Engineer: Which surface of the target does this nanobody cover? The target is a response regulator receiver protein from Geobacteraceae.

Target sequence: MKKQRILVIDDDQTITTLLEGILEWAGFEVCLAGNAAEANKYIWDGVKPALIILDVMMPFLSGEKVAEIYKSNEATRDIPILYASAKSEGELQALVELTGACGYLQKPFGASRVVAAVRKILG

Starting nanobody: EVQLVESGGGLVQPGGSLTLSCAASGFSIIGAMMAWYRQAPGKKRELVAFIDDNGKTLYMDSVKGRFTISRDNAKNSVYLQMNSLRAEDTAVYYCAAFDILLRRQSWGQGTLVTVSS

Modelled complex:
Amino acid sequence: MKKQRILVIDDDQTITTLLEGILEWAGFEVCLAGNAAEANKYIWDGVKPALIILDVMMPFLSGEKVAEIYKSNEATRDIPILYASAKSEGELQALVELTGACGYLQKPFGASRVVAAVRKILG
Amino acid sequence: EVQLVESGGGLVQPGGSLTLSCAASGFSIIGAMMAWYRQAPGKKRELVAFIDDNGKTLYMDSVKGRFTISRDNAKNSVYLQMNSLRAEDTAVYYCAAFDILLRRQSWGQGTLVTVSS
């Protein structure tokens, strides 16, 4: 009955559309935001997401800054964060360690990698 | 320019079959992830079938075993073989291409499939 909710924050509509389809197929409820400001309604309005998939390279406020903001707030610090980025695996691993994220998906990714990564975090 | 053109839709009786085709022009589907979506009246557009650039496929549960997605990179085309059609399969079917590195998505204009007696 109750689907776990995943929030995708990415300014690239190709990524948000693709992830929506894959994750809904996999049985999740998906919310999309193009930036942190658009994400606020899903963070603060009712039921919080069980996972945030977060783009690193966004205009104005980068994904690592968004992660720092969420991890600094008691209301949001426990929401797991999974980065999605074209950065190298070494750079992404360093970002995970610096910000306390749960992991990363290196772009480009296929559907099976997305579902496996999410299920590793959410079960 | 960049186009995806669907064809093969039409009126079919329950239990019938249709093959949808999607021809790409202006770009190569090599390296792209390809999908069929559908949208029934009053419903949200939903992923029906997906095929990645390595040929790995996903299907929504209600079509698994009845629908087959395939790609032919030499013809720059993607297909959806639809068998054992049901009334609930009635929808506009859209072909889509996703290239993550180029940050490009392309959509066809859709082809109507109506399953009715």

Analyst: It covers the target helix running from Gln13 to Trp25, the acidic Asp11 and Asp12 just before it, and a loop from Lys107 to Gly110 that leads into another helix at Ala111. Numbering is sequential along each chain, with no antibody scheme. All structures and binding effects here come from computation rather than measurement.

Engineer: What does p.Phe50Ile do in CDR2?

Analyst: It is computed to be strongly favorable, and this mutant becomes the incumbent, the design that further substitutions build on. Phe50 rests against the target's Leu18 and Ala111, which Ile50 only grazes. However, binder Met33 gains contact with target Gly110 and Ala111, and binder Gln105 gains a hydrogen bond to target Thr17. Removing the bulky ring may let its neighbors settle closer.

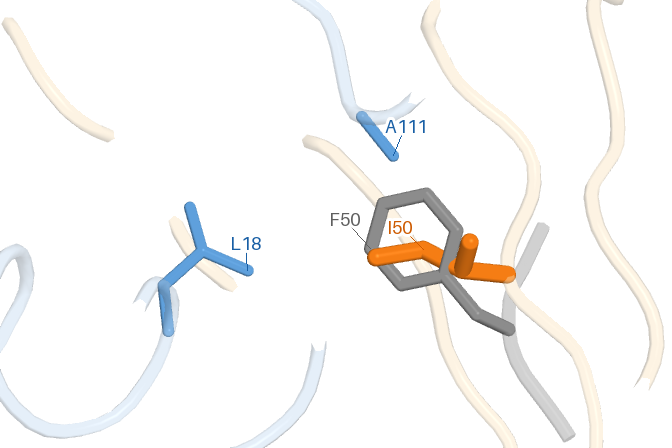
The p.Phe50Ile substitution, with the old side chain gray, the new one orange, and target Leu18 and Ala111 blue. The close-ups each come from a single predicted structure, whose polar contacts are dashed; a bond that most other predictions lack is treated as absent in the text.

Engineer: And p.Arg103Leu in CDR3?

Analyst: That is computed to be strongly unfavorable. Arg103 forms salt bridges with the target's Asp11 and Asp12 and a backbone hydrogen bond to its Thr14. With leucine, the nanobody cannot be placed reliably, plausibly because the acidic pair loses its positive partner.

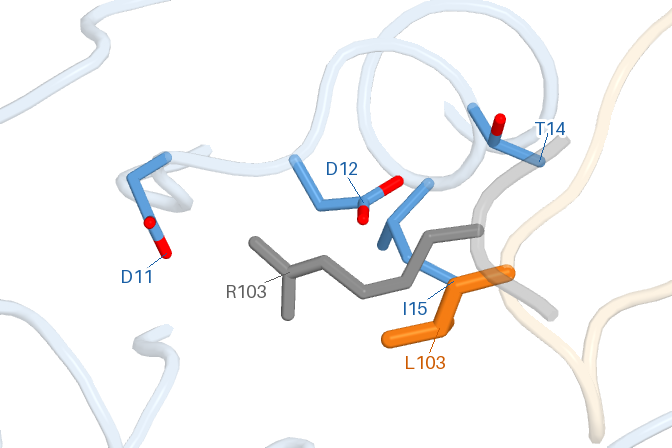
The p.Arg103Leu substitution beside target Asp11, Asp12, Thr14 and Ile15.

Engineer: What about p.Tyr59Val in CDR2 with p.Phe98Tyr in CDR3?

Analyst: The pair is computed to be highly unfavorable. Binder Tyr59's backbone hydrogen bond to target Trp25 disappears, and the nanobody docks differently. Where Phe98 lies against the target's Thr14, Thr17 and Leu18, Tyr98 meets its Pro59 and Phe60. The added hydroxyl may fit the original site poorly, but neither substitution is isolated here.

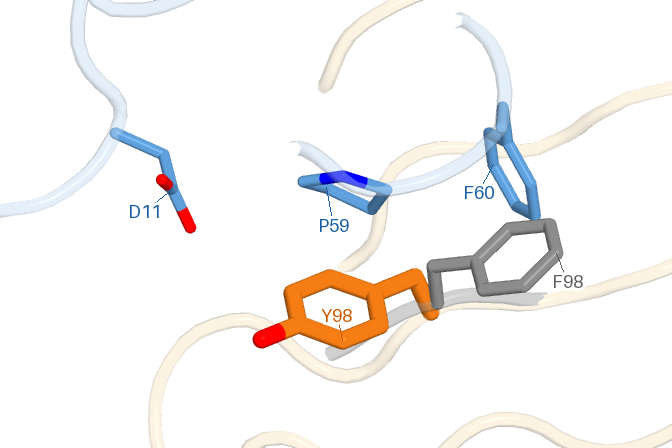
The p.Phe98Tyr substitution near target Asp11, Pro59 and Phe60, with the old binder laid onto the new pose.

Engineer: How do p.Ser28Thr in CDR1 and p.Arg104Gly in CDR3 fare together?

Analyst: They are computed to be unfavorable by a wide margin. Ser28 has no consistent target contact, while Arg104 hydrogen-bonds through its backbone to target Thr14. The mutant has no dependable binding orientation. Glycine might loosen CDR3, although this pair cannot settle which substitution is responsible.

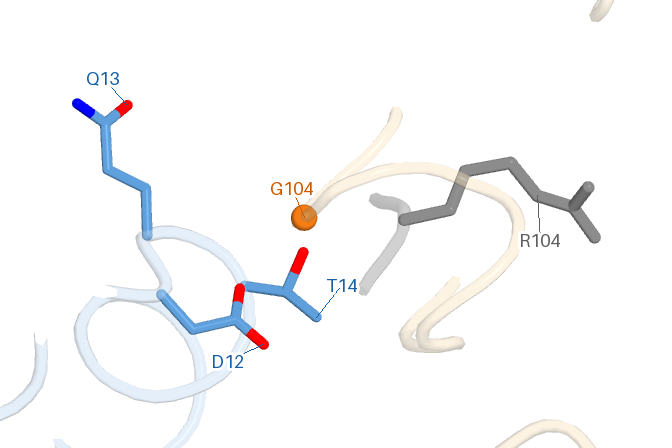
The p.Arg104Gly substitution laid onto the earlier pose, beside target Asp12, Gln13 and Thr14.

Engineer: Suppose p.Met33His in CDR1 comes with p.Asp53Ser in CDR2.

Analyst: The combination is computed to be about neutral, so the incumbent stays. Met33 touches the target's Leu18, Gly110 and Ala111, whereas His33 hydrogen-bonds to the backbone of its Phe109. Binder position 53 makes no lasting contact in either form. A polar bond may be offsetting lost packing.

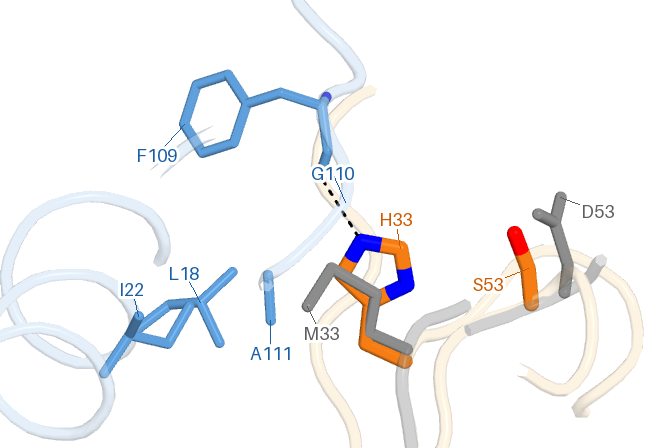
The p.Met33His and p.Asp53Ser substitutions with target Leu18, Ile22 and Phe109 to Ala111.

Engineer: What follows from p.Asp52Glu in CDR2 plus p.Gln105His in CDR3?

Analyst: This mutant is computed to be favorable, and both substitutions join Ile50 in the incumbent. Asp52 has no stable contact, but the longer Glu52 reaches target Gly110 and hydrogen-bonds to the backbone of Ala111 and Ser112. A carboxylate generally suits the exposed amides at the start of a helix.

His105 keeps glutamine's packing on target Thr14 and Thr17 and its backbone bond to Thr14. It trades hydrogen bonds to Gln13 and Thr17 for packing on Gln13 and another bond to Thr14. Binder Ile50 also gains target Ile22 and Ala111, while binder Met33 loses Ala111. The credit cannot be divided from this mutant alone.

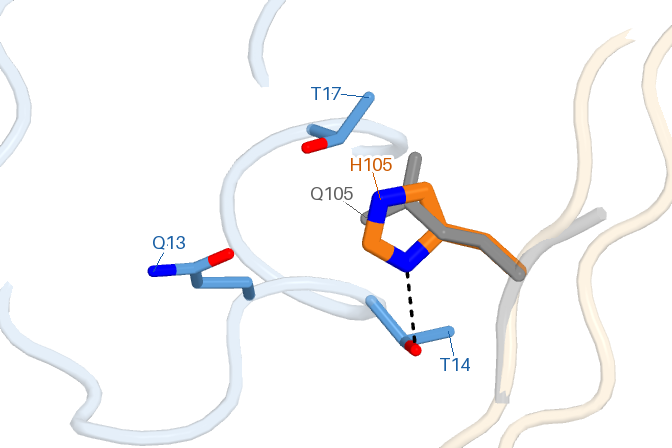
The p.Gln105His substitution against target Gln13, Thr14 and Thr17.

Engineer: How does p.Phe98Ile compare?

Analyst: It is computed to be strongly unfavorable. Ile98 keeps target Leu18 but loses Thr14 and Thr17. Binder His105 also loses its packing on target Gln13 and its bonds to Thr14, although binder Glu52 gains a bond to target Ser112. The broad phenyl ring seems to support CDR3 along the helix.

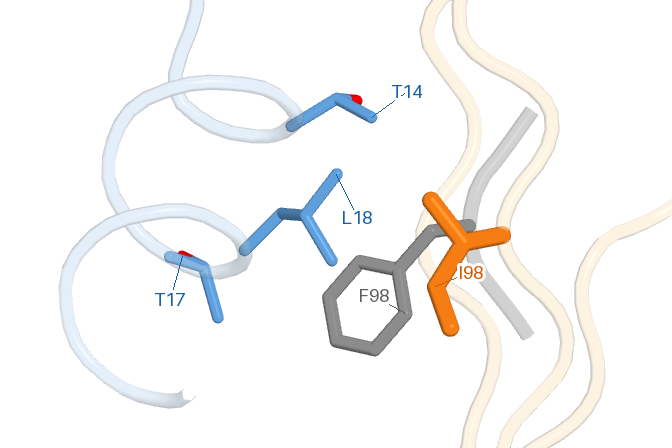
The p.Phe98Ile substitution beside target Thr14, Thr17 and Leu18.

Engineer: And p.His105Tyr?

Analyst: Its computed effect is essentially neutral, and His105 stays. Tyrosine still lies against the target's Gln13, Thr14 and Thr17, with a hydrogen bond to Gln13 replacing those to Thr14. Either ring apparently covers this polar patch adequately.

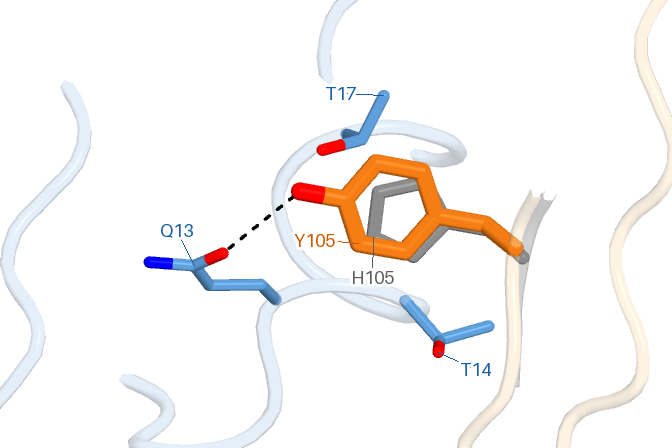
The p.His105Tyr substitution with target Gln13, Thr14 and Thr17.

Engineer: What happens with p.Met33His and p.Arg104Leu?

Analyst: Together they are computed to be highly unfavorable. In the incumbent, Met33 touches target Leu18 and Gly110, and Arg104's backbone bonds to target Thr14. The mutant's placement is too uncertain to say what replaces those contacts.

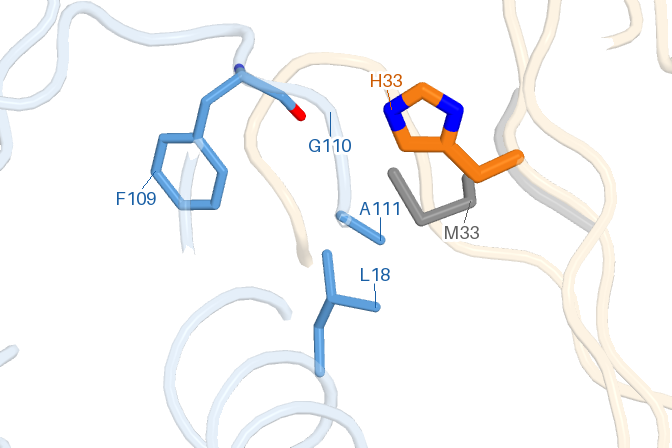
The p.Met33His substitution laid onto the earlier pose, near target Leu18 and Phe109 to Ala111.

Engineer: Then what about p.Met33His alone?

Analyst: It is computed to be unfavorable, though less severely, which suggests that Leu104 adds to the preceding loss. His33 keeps target Gly110 and bonds to the backbone of Phe109, but gives up Leu18. Flexible, nonpolar methionine probably suits that leucine better. Histidine is tolerated alongside Ser53 in the earlier incumbent, so its cost appears to depend on context.

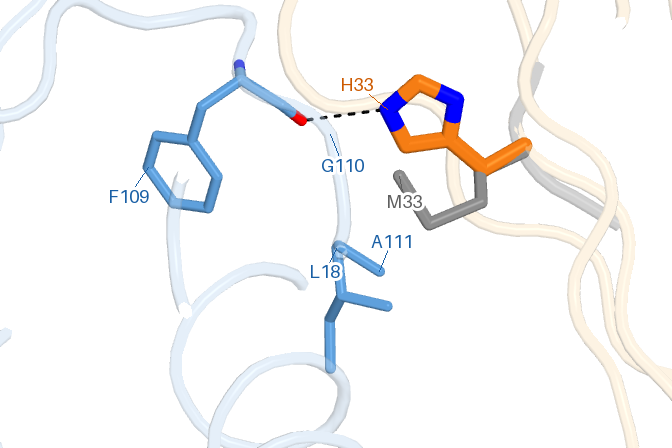
The p.Met33His substitution beside target Leu18, Phe109, Gly110 and Ala111.

Engineer: What does p.Arg103Leu do in the current incumbent?

Analyst: Again it is computed to be strongly unfavorable. Leu103 touches target Asp12 and Ile15 and keeps the backbone bond to Thr14, but the salt bridges vanish. Binder Phe98 also loses its packing on target Thr14, as does binder His105 on Thr17. Nonpolar contact seems a poor replacement for charge pairing here.

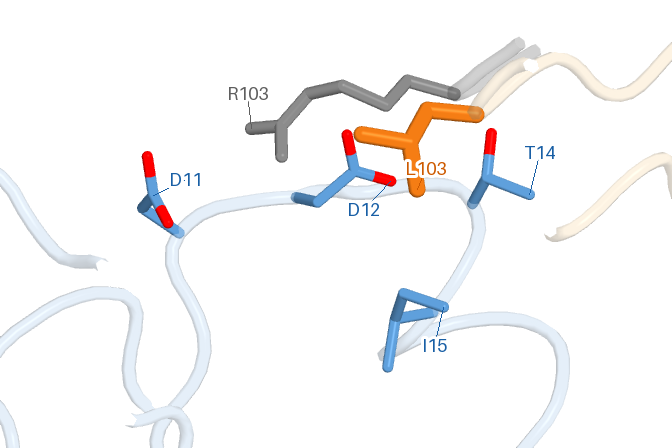
The p.Arg103Leu substitution with target Asp11, Asp12, Thr14 and Ile15.

Engineer: And p.Phe98Leu?

Analyst: The computed effect is large and unfavorable. No trustworthy arrangement emerges to replace Phe98's packing on target Thr14, Thr17 and Leu18. Taken with the isoleucine result, this suggests that the site needs the flat ring as well as hydrophobicity.

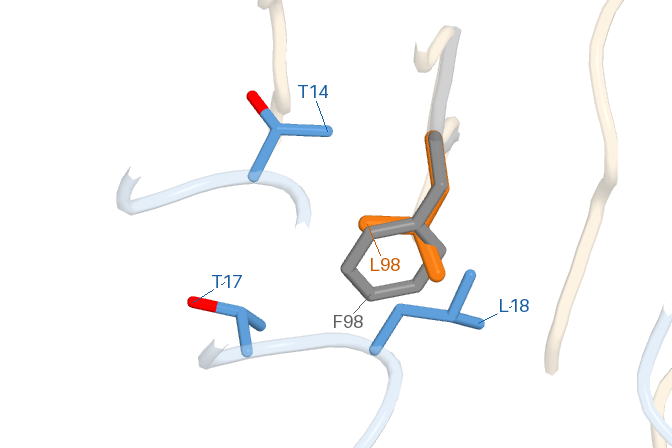
The p.Phe98Leu substitution near target Thr14, Thr17 and Leu18.

Engineer: How does p.Arg104Gly fare by itself?

Analyst: It is computed to be strongly unfavorable even without Thr28. The backbone hydrogen bond to target Thr14 gives way to a glancing contact. Glycine has the backbone atoms to make that bond, so the arginine side chain may act indirectly, by maintaining the loop's shape.

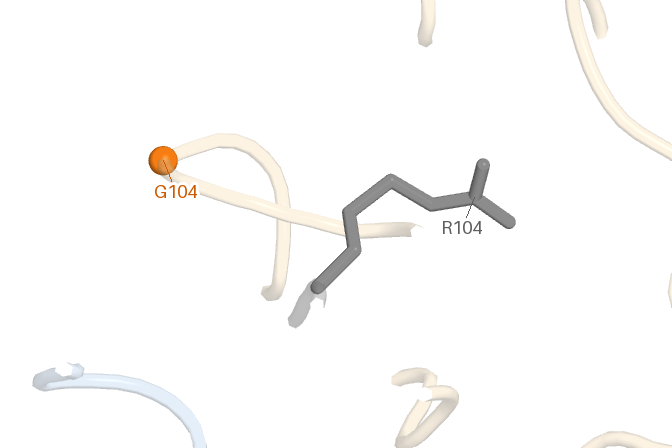
The p.Arg104Gly substitution, with the old binder laid onto the new pose and no target residue near enough to draw.

Engineer: What about p.Arg104Asn with p.His105Tyr?

Analyst: That mutant is computed to be very unfavorable. Arg104 and His105 both bond to target Thr14, and with their replacements no orientation is convincing. Since Tyr105 alone is neutral, suspicion falls on Asn104, though a combined effect remains possible.

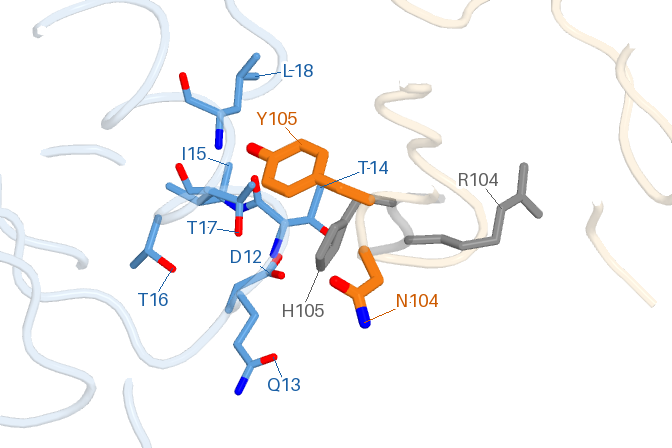
The p.Arg104Asn and p.His105Tyr substitutions laid onto the earlier pose, along target Asp12 to Leu18.

Engineer: Back in CDR2, what does p.Glu52Ser do?

Analyst: It is computed to be unfavorable. Serine only brushes target Gly110 and lacks glutamate's bonds to the backbone of Ala111 and Ser112. Binder Ile50 loses target Ile22 and Ala111, and framework Leu47 loses target Trp25. Neither serine nor aspartate makes those bonds, so reach probably matters.

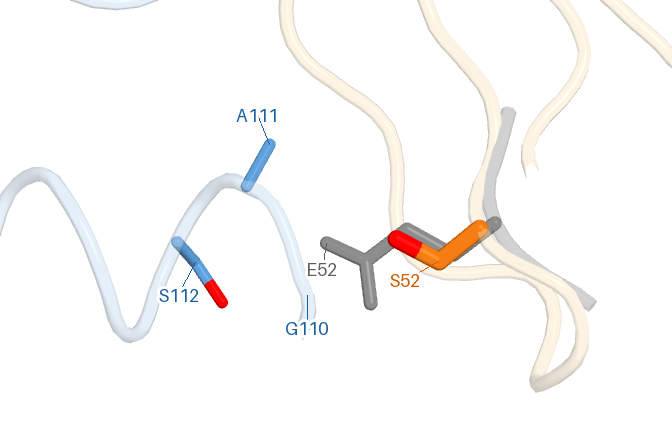
The p.Glu52Ser substitution beside target Gly110, Ala111 and Ser112.

Engineer: And p.Asp99Asn in CDR3?

Analyst: It is computed to make little difference and is not kept. Both residues merely skim target Thr14, so the charge seems unimportant there. Binder Leu58 loses contact with target Ala111 at no evident cost.

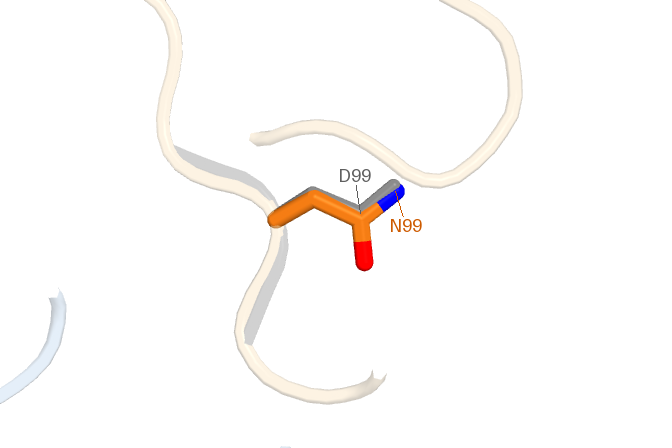
The p.Asp99Asn substitution, with no target residue close enough to draw.

Engineer: What is the effect of p.Tyr59Gly in CDR2?

Analyst: It is computed to be strongly favorable, and this mutant becomes the incumbent. Tyr59's backbone hydrogen bond to target Trp25 is lost, and Gly59 makes no persistent contact, so the contacts do not explain the gain. That bond does appear dispensable.

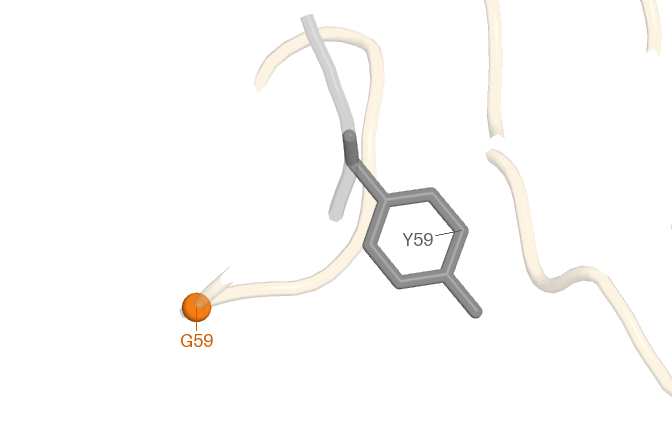
The p.Tyr59Gly substitution, with the old binder laid onto the new pose and no target residue near enough to draw.

Engineer: How about p.Arg103Asn with p.His105Ser?

Analyst: They are computed to be heavily unfavorable. Asn103 hardly reaches target Asp12 and Thr14 and forms no salt bridges. Ser105 only grazes Thr14, where histidine covers target Gln13, Thr14 and Thr17. Binder Leu58 also loses target Ser112. Both side chains look too short, though their separate costs are unknown.

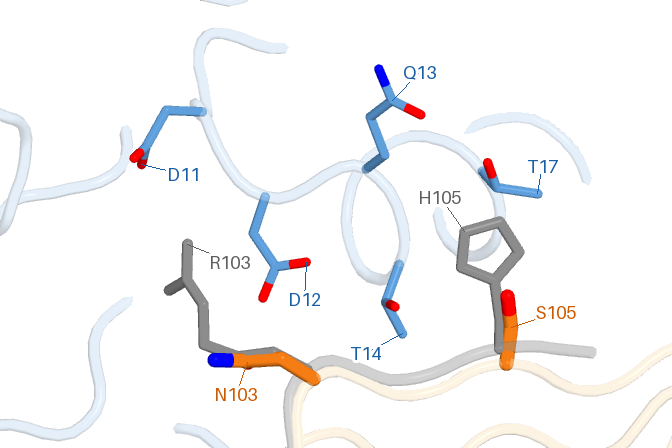
The p.Arg103Asn and p.His105Ser substitutions near target Asp11 to Thr14 and Thr17.

Engineer: Which design ranks highest overall?

Analyst: The one carrying p.Phe50Ile, p.Asp52Glu, p.Tyr59Gly and p.Gln105His. It is computed to be strongly favorable relative to the start, and its interface is confidently predicted.

Final sequence: EVQLVESGGGLVQPGGSLTLSCAASGFSIIGAMMAWYRQAPGKKRELVAIIEDNGKTLGMDSVKGRFTISRDNAKNSVYLQMNSLRAEDTAVYYCAAFDILLRRHSWGQGTLVTVSS

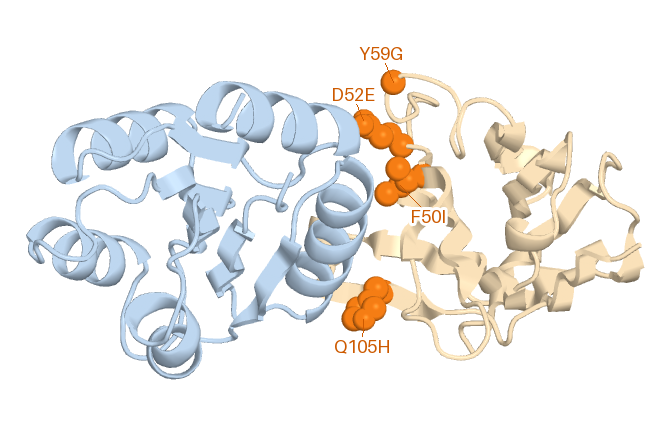
The whole final complex, with the target pale blue, the binder pale orange and the side chains that differ from the start as orange spheres.

Engineer: So what does this target want from a binder?

Analyst: The predictions favor a CDR3 fitted to the target's acidic loop and the adjoining helix. That means positively charged Arg103 for target Asp11 and Asp12, the flat ring of Phe98 across Thr14, Thr17 and Leu18, Arg104 with its backbone bonded to Thr14, and histidine or tyrosine at binder position 105.

Near target Gly110 and Ala111, they favor flexible Met33, isoleucine over phenylalanine at 50, and a glutamate at 52 long enough to reach the helix backbone. Glycine is preferred at 59, for unclear reasons.

Other binder residues contribute modelled contacts without being varied. Lys44 pairs with target Glu20 and Glu24, Leu47 and Leu58 meet target Trp25, and Ile100 and Leu101 cover the area around target Pro108.

The predictions argue against removing the charge at binder position 103, putting an aliphatic side chain at 98, replacing Arg104 or shortening Glu52.